The target was a bacterial protein containing a DUF4160 domain, and the sequence used may represent only one domain of it.

Target sequence: MPELSRFYGIVIKMYFGDHDPPHFHAEYAEDRAVINIETLAVLGGRLPPRALGLVAEWAGSRYPAS

The site combined a loop running from Phe16 to Pro22, rich in aspartate and proline, with a strand surface bearing Tyr15, His23, His25, Arg32 and Val34. Glu38 and Leu43 lay in other loops. The binder was an antibody Fv, numbered sequentially along each chain, and its residues are marked here as heavy or light.

Starting design: VH: QVQLVQSGAEVKKPGSSVKVSCKASGGSIRDGKVSWVRQAPGQGLEWMGWIRPYYGATNYAQKFQGRVIITADESSNTAYMELNSLKSEDTAVYYCAKPDEKKKGKGSKEKRRSDWIWGQGTMVTVSS VL: DIVLTQTPLSLPVSLGDQASISCRSSQSLLTRNGNSYLHWYLQKPGQSPKLLIYKASNRASGVPDRFSGSGSGTDFTLKISRVEAEDLGVYFCSQSGNMTGYTFGAGTKLELK

A model of the two together, with the target as the first chain:
């Protein structure tokens, strides 16, 4: 499974295809989440709030709203 | 290639429950999503819900919320769909299916889009 | 949930006719990457649905060029330029745009007059 990015013990992996819109998976320790690239909504799983905040900051710098 | 094999046909009375199984081979049930879709005789397709087994997460269509339970057992490589409080309108063929999902690979080549992978379907008849 | 409304529900044709099928979504299926996540399938009797068009306008591998898709956001059209006997069956639109669940249209039966 290709690792896209790693920071503060968080691993980001990106999946995309022609059926579903792009999304990414974030892993931190035992926690895992599927996250919408555009809205940053958690589509499944969970992360601790601090880890989720770091993921949101990372995603905002790479996938800005405009 | 992943193949999905479902449990056999069932006849049920109104008010009862049914649990349909979907065993994967040639790949892990854990990978991606398993969706459940039904089709009543002469009618269209209805998406019921999915499970992402790796994440322990489910989503259900609003119509089935509260009546459907989708689970997966990784040790048997099998997903399940349970539908409760059956009515005659629930008479349909029930399919498990895996939507196409690709990972970005090395280089610029992307695998061309493949279709959904469907189980063979399970007829559930609800009659008094 | 996103609702997909197909029209017509039945489309009688003669072989060689042009056919046109509409799918309207209750919410936009357009994402920031410029794609509309609306797909078209054909289901023949006794078979599982087969993908024809993905992301509104892209033909799947092996699909003849007489099939074309168009539209963006909420309004989508599938056209068949010259209907052949193998094209008869039920056509469904499907959406994957909101990522919390899928929806299928009710289907359009393409049948001989």
């Amino acid at each position: 499974m290709p690792e896209l990015s790693r920071f503060y013990g968080i691993v980001i992996k990106m999946y995309f295809g022609d059926h579903d819109p792009p999304h990414f998976h974030a892993e931190y320790a035992e926690d895992r989440a599927v996250i919408n690239i555009e809205t940053l909504a958690v589509l499944g799983g969970r992360l601790p709030p601090r880890a989720l905040g770091l993921v949101a900051e990372w995603a905002g710098s790479r996938y800005p709203a405009s | 290639q992943v193949q999905l094999v479902q449990s056999g046909a069932e006849v049920k009375k109104p008010g009862s429950s049914v649990k349909v199984s979907c065993k994967a081979s040639g790949g892990s049930i854990r990978d991606g999503k398993v969706s459940w879709v039904r089709q009543a005789p002469g009618q269209g397709l209805e998406w019921m819900g999915w499970i992402r087994p790796y994440y322990g997460a489910t989503n259900y269509a609003q119509k089935f919320q509260g009546r459907v339970i989708i689970t997966a057992d990784e040790s048997s490589n099998t997903a399940y769909m349970e539908l409760n409080s059956l009515k005659s309108e629930d008479t349909a063929v029930y399919y498990c299916a895996k939507p196409d999902e690709k990972k970005k690979g090395k280089g610029s080549k992307e695998k061309r889009r493949s279709d959904w992978i469907w189980g063979q379907g399970t007829m559930v008849t609800v009659s008094s | 949930d996103i609702v997909l409304t197909q029209t017509p529900l039945s489309l009688p044709v003669s072989l060689g006719d042009q056919a046109s099928i509409s799918c309207r979504s209750s919410q936009s299926l357009l994402t920031r990457n410029g794609n509309s996540y609306l797909h078209w399938y054909l289901q023949k009797p006794g078979q599982s649905p087969k993908l024809l068009i993905y992301k509104a306008s892209n033909r799947a591998s092996g699909v003849p060029d007489r099939f074309s898709g168009s539209g963006s956001g909420t309004d989508f059209t599938l056209k068949i330029s010259r209907v052949e006997a193998e094209d008869l069956g039920v056509y469904f639109c499907s959406q994957s745009g909101n990522m919390t669940g899928y929806t299928f249209g009710a289907g359009t039966k393409l049948e001989l007059k």

All structures were computed, and each verdict reflects a prediction about the interface, not a measured affinity. Every step made one mutation in the incumbent, the best design up to that point.

Step 1 changed light Gly97 to Ala in CDR-L3 and was predicted to be neutral. Glycine only grazed target Pro21, and the added methyl group came no closer to a substantial contact. The starting design remained the incumbent.

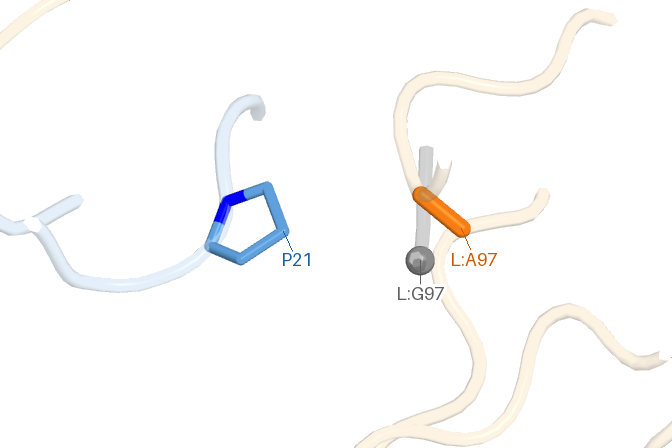
Light Gly97 to Ala beside target Pro21, with the old side chain gray, the new one orange and target residues blue. Each close-up shows one of several predicted models, with close polar atoms joined by dashes; the discussion ignores those that don't recur across predictions.

In step 2, heavy Tyr55 to Arg in CDR-H2 scored level with the incumbent and was not kept. Tyrosine had hydrogen-bonded to target His25 and lain across His25, Arg32, Ala33 and Val34. Arginine retained the Arg32 contact and bonded to the target's Ala29 backbone instead. Heavy Trp50 gained contacts with target Val34 and Leu43, which may have offset the losses.

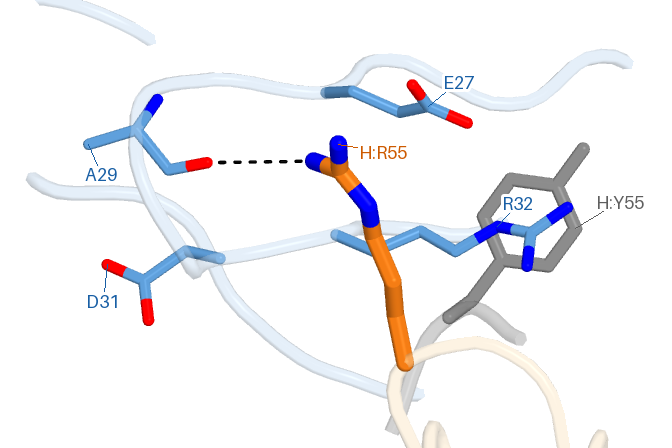
Heavy Tyr55 to Arg near target Glu27, Ala29, Asp31 and Arg32, with the old binder overlaid on the new pose.

Step 3, heavy Pro99 to Glu in CDR-H3, was expected to enhance affinity and became the incumbent. Proline had rested against target His19, whereas glutamate hydrogen-bonded to target Tyr15. Heavy Asn59 also gained a bond to the target's Leu43 backbone. The new polar contacts apparently outweighed the cost of placing an acid near target Asp20.

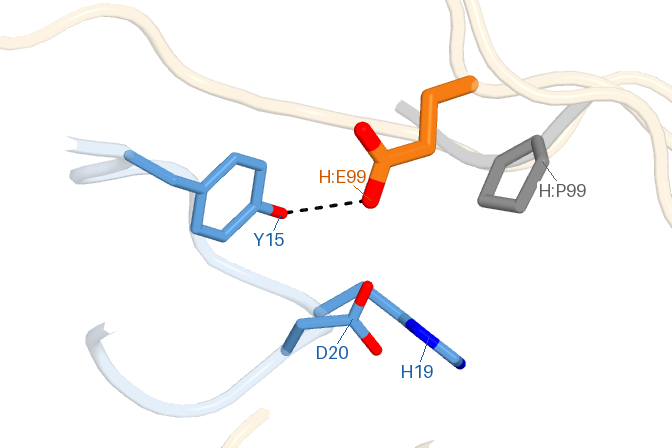
Heavy Pro99 to Glu near target Tyr15, His19 and Asp20, with the old binder superposed on the new pose.

With heavy Arg52 to Tyr in CDR-H2, step 4 was predicted to bind more tightly and was carried forward. Arginine had leaned on target His25. Tyrosine kept that contact, reached target Val34 and hydrogen-bonded to target His23. A ring with a polar tip plausibly suited this mixture of histidine and hydrophobic surface, even though heavy Tyr54 loosened its hold on target Glu27 and Arg32.

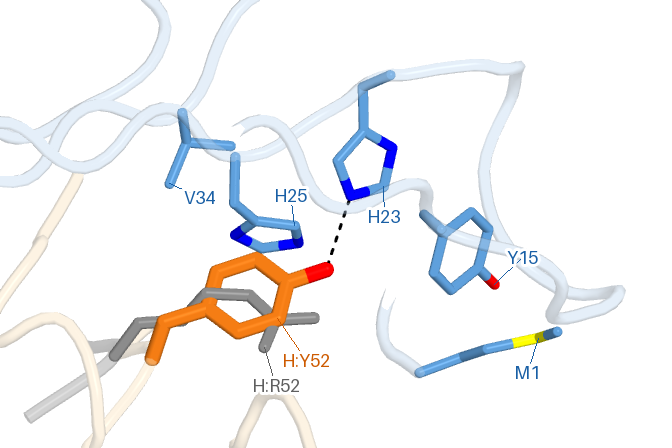
Heavy Arg52 to Tyr among target Met1, Tyr15, His23, His25 and Val34.

Step 5 took light Ser96 to Leu in CDR-L3 and scored far below the incumbent. Both residues touched target His19, but only serine could offer a side-chain hydrogen bond to its backbone. Heavy Glu99 lost its bond to that backbone too, while light His39 gained one. Leucine probably disturbed a close-fitting polar network, and serine stayed.

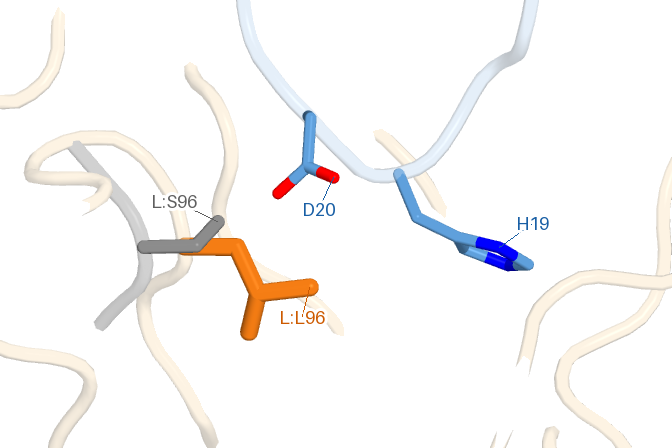
Light Ser96 to Leu next to target His19 and Asp20.

Heavy Glu101 to Lys in CDR-H3, at step 6, was expected to reduce affinity and was dropped. Glutamate had made no consistent contact, while lysine bonded to the target's Phe16 backbone and touched Gly17. Heavy Glu99 lost its own contact with that glycine, but the contacts did not clearly explain the decline. One possibility was repulsion within a CDR already crowded with lysines.

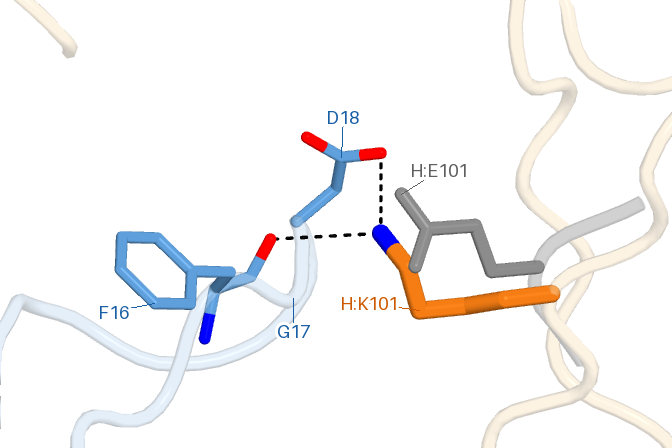
Heavy Glu101 to Lys alongside target Phe16, Gly17 and Asp18.

In step 7, heavy Asn59 to Trp in CDR-H2 was predicted to be strongly deleterious and was discarded. The indole lay against target Leu43 but gave up asparagine's hydrogen bond to that residue's backbone. Heavy Trp50 also lost Leu43, and heavy Tyr52 lost its bond to target His23 and its contact with Val34. The large ring seemed to unseat its neighbors.

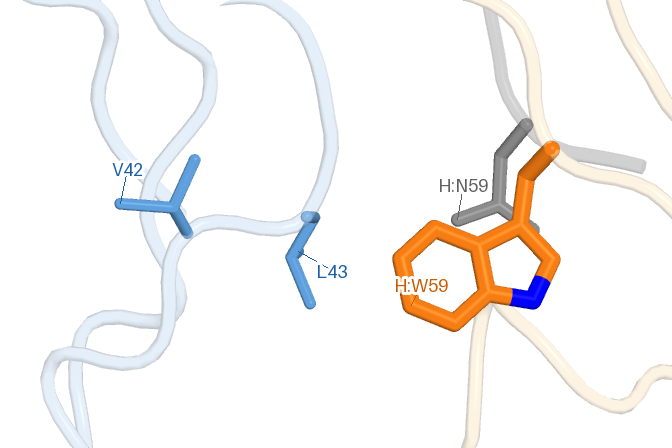
Heavy Asn59 to Trp beside target Val42 and Leu43.

Step 8 changed light Tyr102 to Lys in CDR-L3, scored far below the incumbent and was not retained. Tyrosine had sat against target His19 and hydrogen-bonded to Asp20. Lysine might seem a natural partner for aspartate, but the complex could not be modelled with confidence, so its contacts were unknown. The ring may have helped position the target loop.

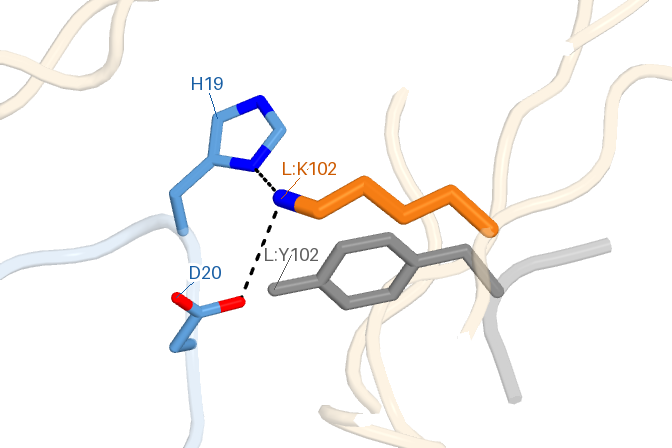
Light Tyr102 to Lys with target His19 and Asp20.

At step 9, heavy Tyr54 to Leu in CDR-H2 left predicted affinity essentially unchanged, and tyrosine stayed. In this incumbent the ring only brushed target Lys13 and Glu27, and leucine found no lasting partner. There was probably little to lose here at this stage.

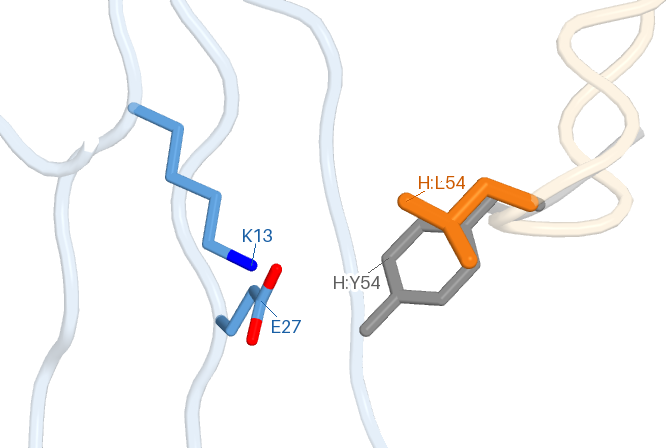
Heavy Tyr54 to Leu near target Lys13 and Glu27.

Step 10, light Arg32 to Thr in CDR-L1, was predicted to bind much more weakly and was set aside. Arginine had lain against target Glu38, shared a backbone hydrogen bond with it and reached the target's Pro64 backbone. Threonine preserved the Glu38 contacts and added a hydrogen bond there, but lost Pro64. Removing a long, positive side chain beside an acid was a plausible cost, and heavy Tyr52 also lost its bond to target His23.

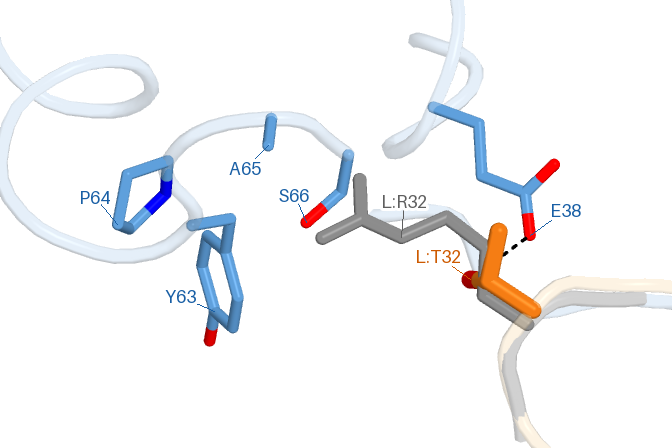
Light Arg32 to Thr with target Glu38 and Tyr63 through Ser66.

Step 11 tried light Arg32 to Ser, which scored below the incumbent and was also set aside. Serine hydrogen-bonded to target Glu38 but lost arginine's close packing there and its link to target Pro64. Both substitutions suggested that a short hydroxyl could not replace arginine's reach and charge. The contacts left it unclear why threonine fared worse.

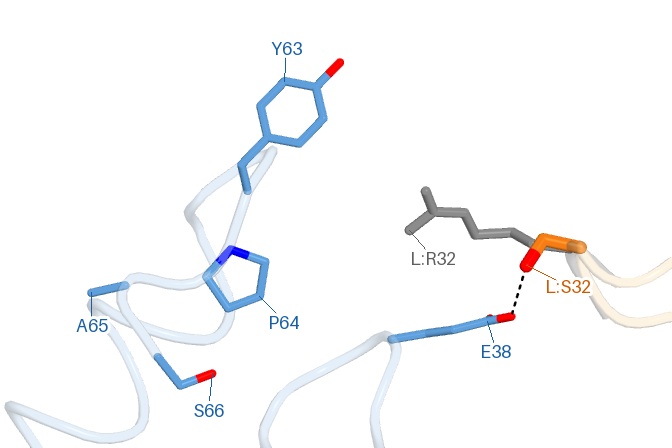
Light Arg32 to Ser with target Glu38 and Tyr63 through Ser66.

In step 12, heavy Tyr52 to Trp was expected to reduce affinity, so tyrosine remained. Tryptophan still covered target His25 and Val34 but made no hydrogen bond to His23. The earlier arginine had lacked that bond too, suggesting that tyrosine's advantage came from its hydroxyl as well as its ring.

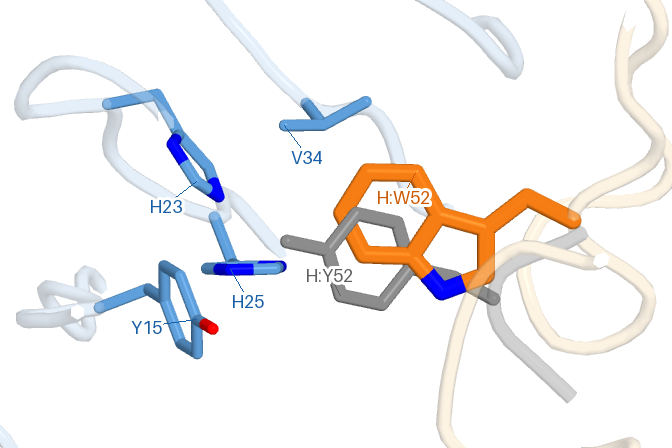
Heavy Tyr52 to Trp among target Tyr15, His23, His25 and Val34.

Heavy Trp116 to Met in CDR-H3, at step 13, was predicted to be beneficial and became the incumbent. Both side chains rested on target His19, so the direct contact did not explain the gain. Light His39 recovered its bond to the His19 backbone, and heavy Tyr52 reached target Met1. A slimmer, flexible residue may have let the loop settle better.

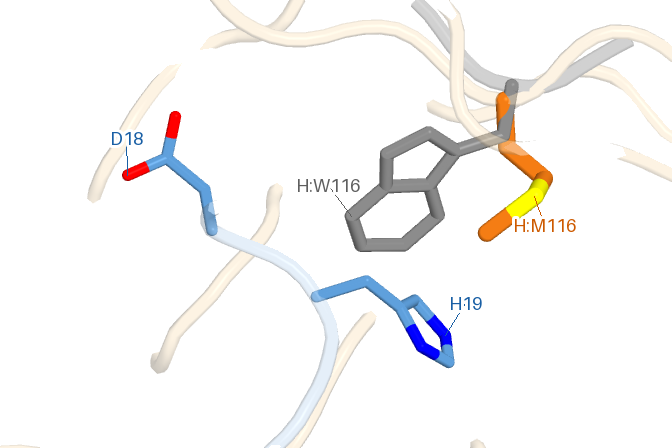
Heavy Trp116 to Met beside target Asp18 and His19.

Step 14 changed light Thr100 to Trp in CDR-L3 and scored far below the incumbent, which stood. Threonine had touched target Leu43. Tryptophan kept that contact, bonded to the Leu43 backbone and extended to target Ala41. These additions gave no explanation for the drop, although strain from the added bulk was conceivable.

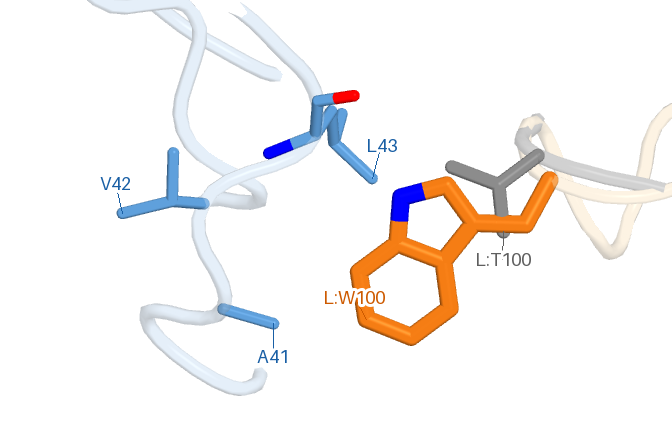
Light Thr100 to Trp near target Ala41, Val42 and Leu43.

In step 15, heavy Tyr55 to Asp was predicted to bind more tightly and was kept. Tyrosine had by then lain against target His25, Glu27 and Arg32 without a hydrogen bond. Aspartate bonded to His25 and stayed against Arg32, while heavy Tyr54 gained contacts with target Met1 and Lys13. A short acid may have suited the histidine and nearby positive charge better than tyrosine or arginine, though arginine had been tried in an earlier design.

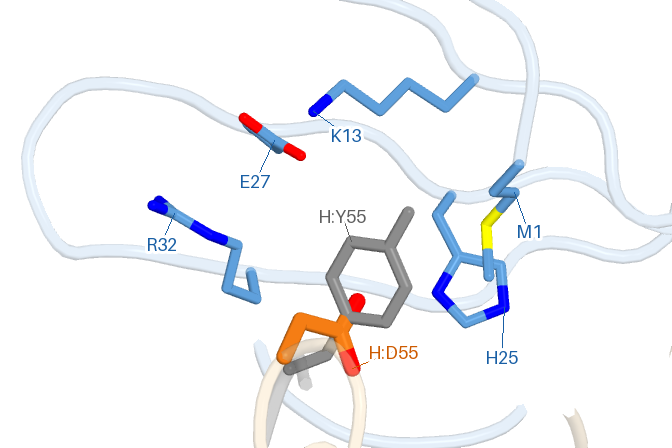
Heavy Tyr55 to Asp among target Met1, Lys13, His25, Glu27 and Arg32.

The best design carried heavy Arg52 to Tyr, Tyr55 to Asp, Pro99 to Glu and Trp116 to Met, with the light chain unchanged. It scored far above the start, and its interface was modelled with confidence.

Final design: VH: QVQLVQSGAEVKKPGSSVKVSCKASGGSIRDGKVSWVRQAPGQGLEWMGWIYPYDGATNYAQKFQGRVIITADESSNTAYMELNSLKSEDTAVYYCAKEDEKKKGKGSKEKRRSDMIWGQGTMVTVSS VL: DIVLTQTPLSLPVSLGDQASISCRSSQSLLTRNGNSYLHWYLQKPGQSPKLLIYKASNRASGVPDRFSGSGSGTDFTLKISRVEAEDLGVYFCSQSGNMTGYTFGAGTKLELK

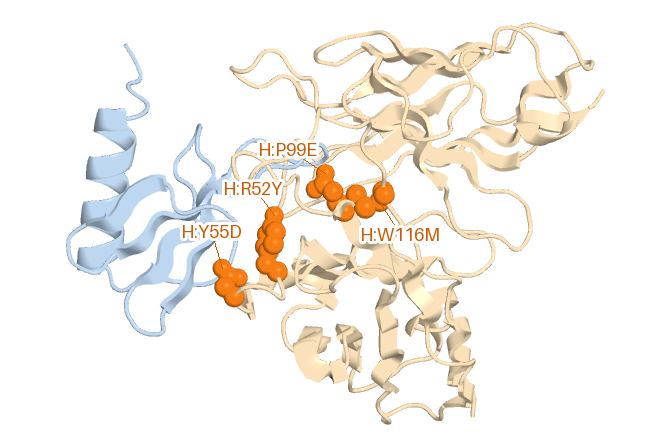
The whole final complex, with the target pale blue, the binder pale orange and side chains that differ from the start as orange spheres.

The predictions favored a close, largely polar grip on the target loop from Asp18 to Pro21. This called for a small hydrogen-bonding residue at light Ser96, a hydroxyl-bearing ring at light Tyr102, a flexible hydrophobe at heavy Met116 and a hydrogen-bond acceptor at heavy Glu99, which ended up bonded to the loop's backbone. Heavy Lys33 formed a salt bridge with target Asp20, and heavy Lys102 and light Lys55 did so with Asp18, though none of these lysines was varied.

On the strands, the predictions favored heavy Tyr52 bonding to target His23 and a short acid at heavy Asp55 facing His25 and Arg32. Beside target Glu38, they preferred the long, positive light Arg32, which formed a salt bridge in the final model. Light Gly97 and heavy Tyr54 tolerated the substitutions tried. The changes they disfavored were tryptophan at heavy 52, heavy 59 or light 100, leucine at light 96, short hydroxyls at light 32, and lysine at heavy 101 or light 102, despite the acidic target loop nearby.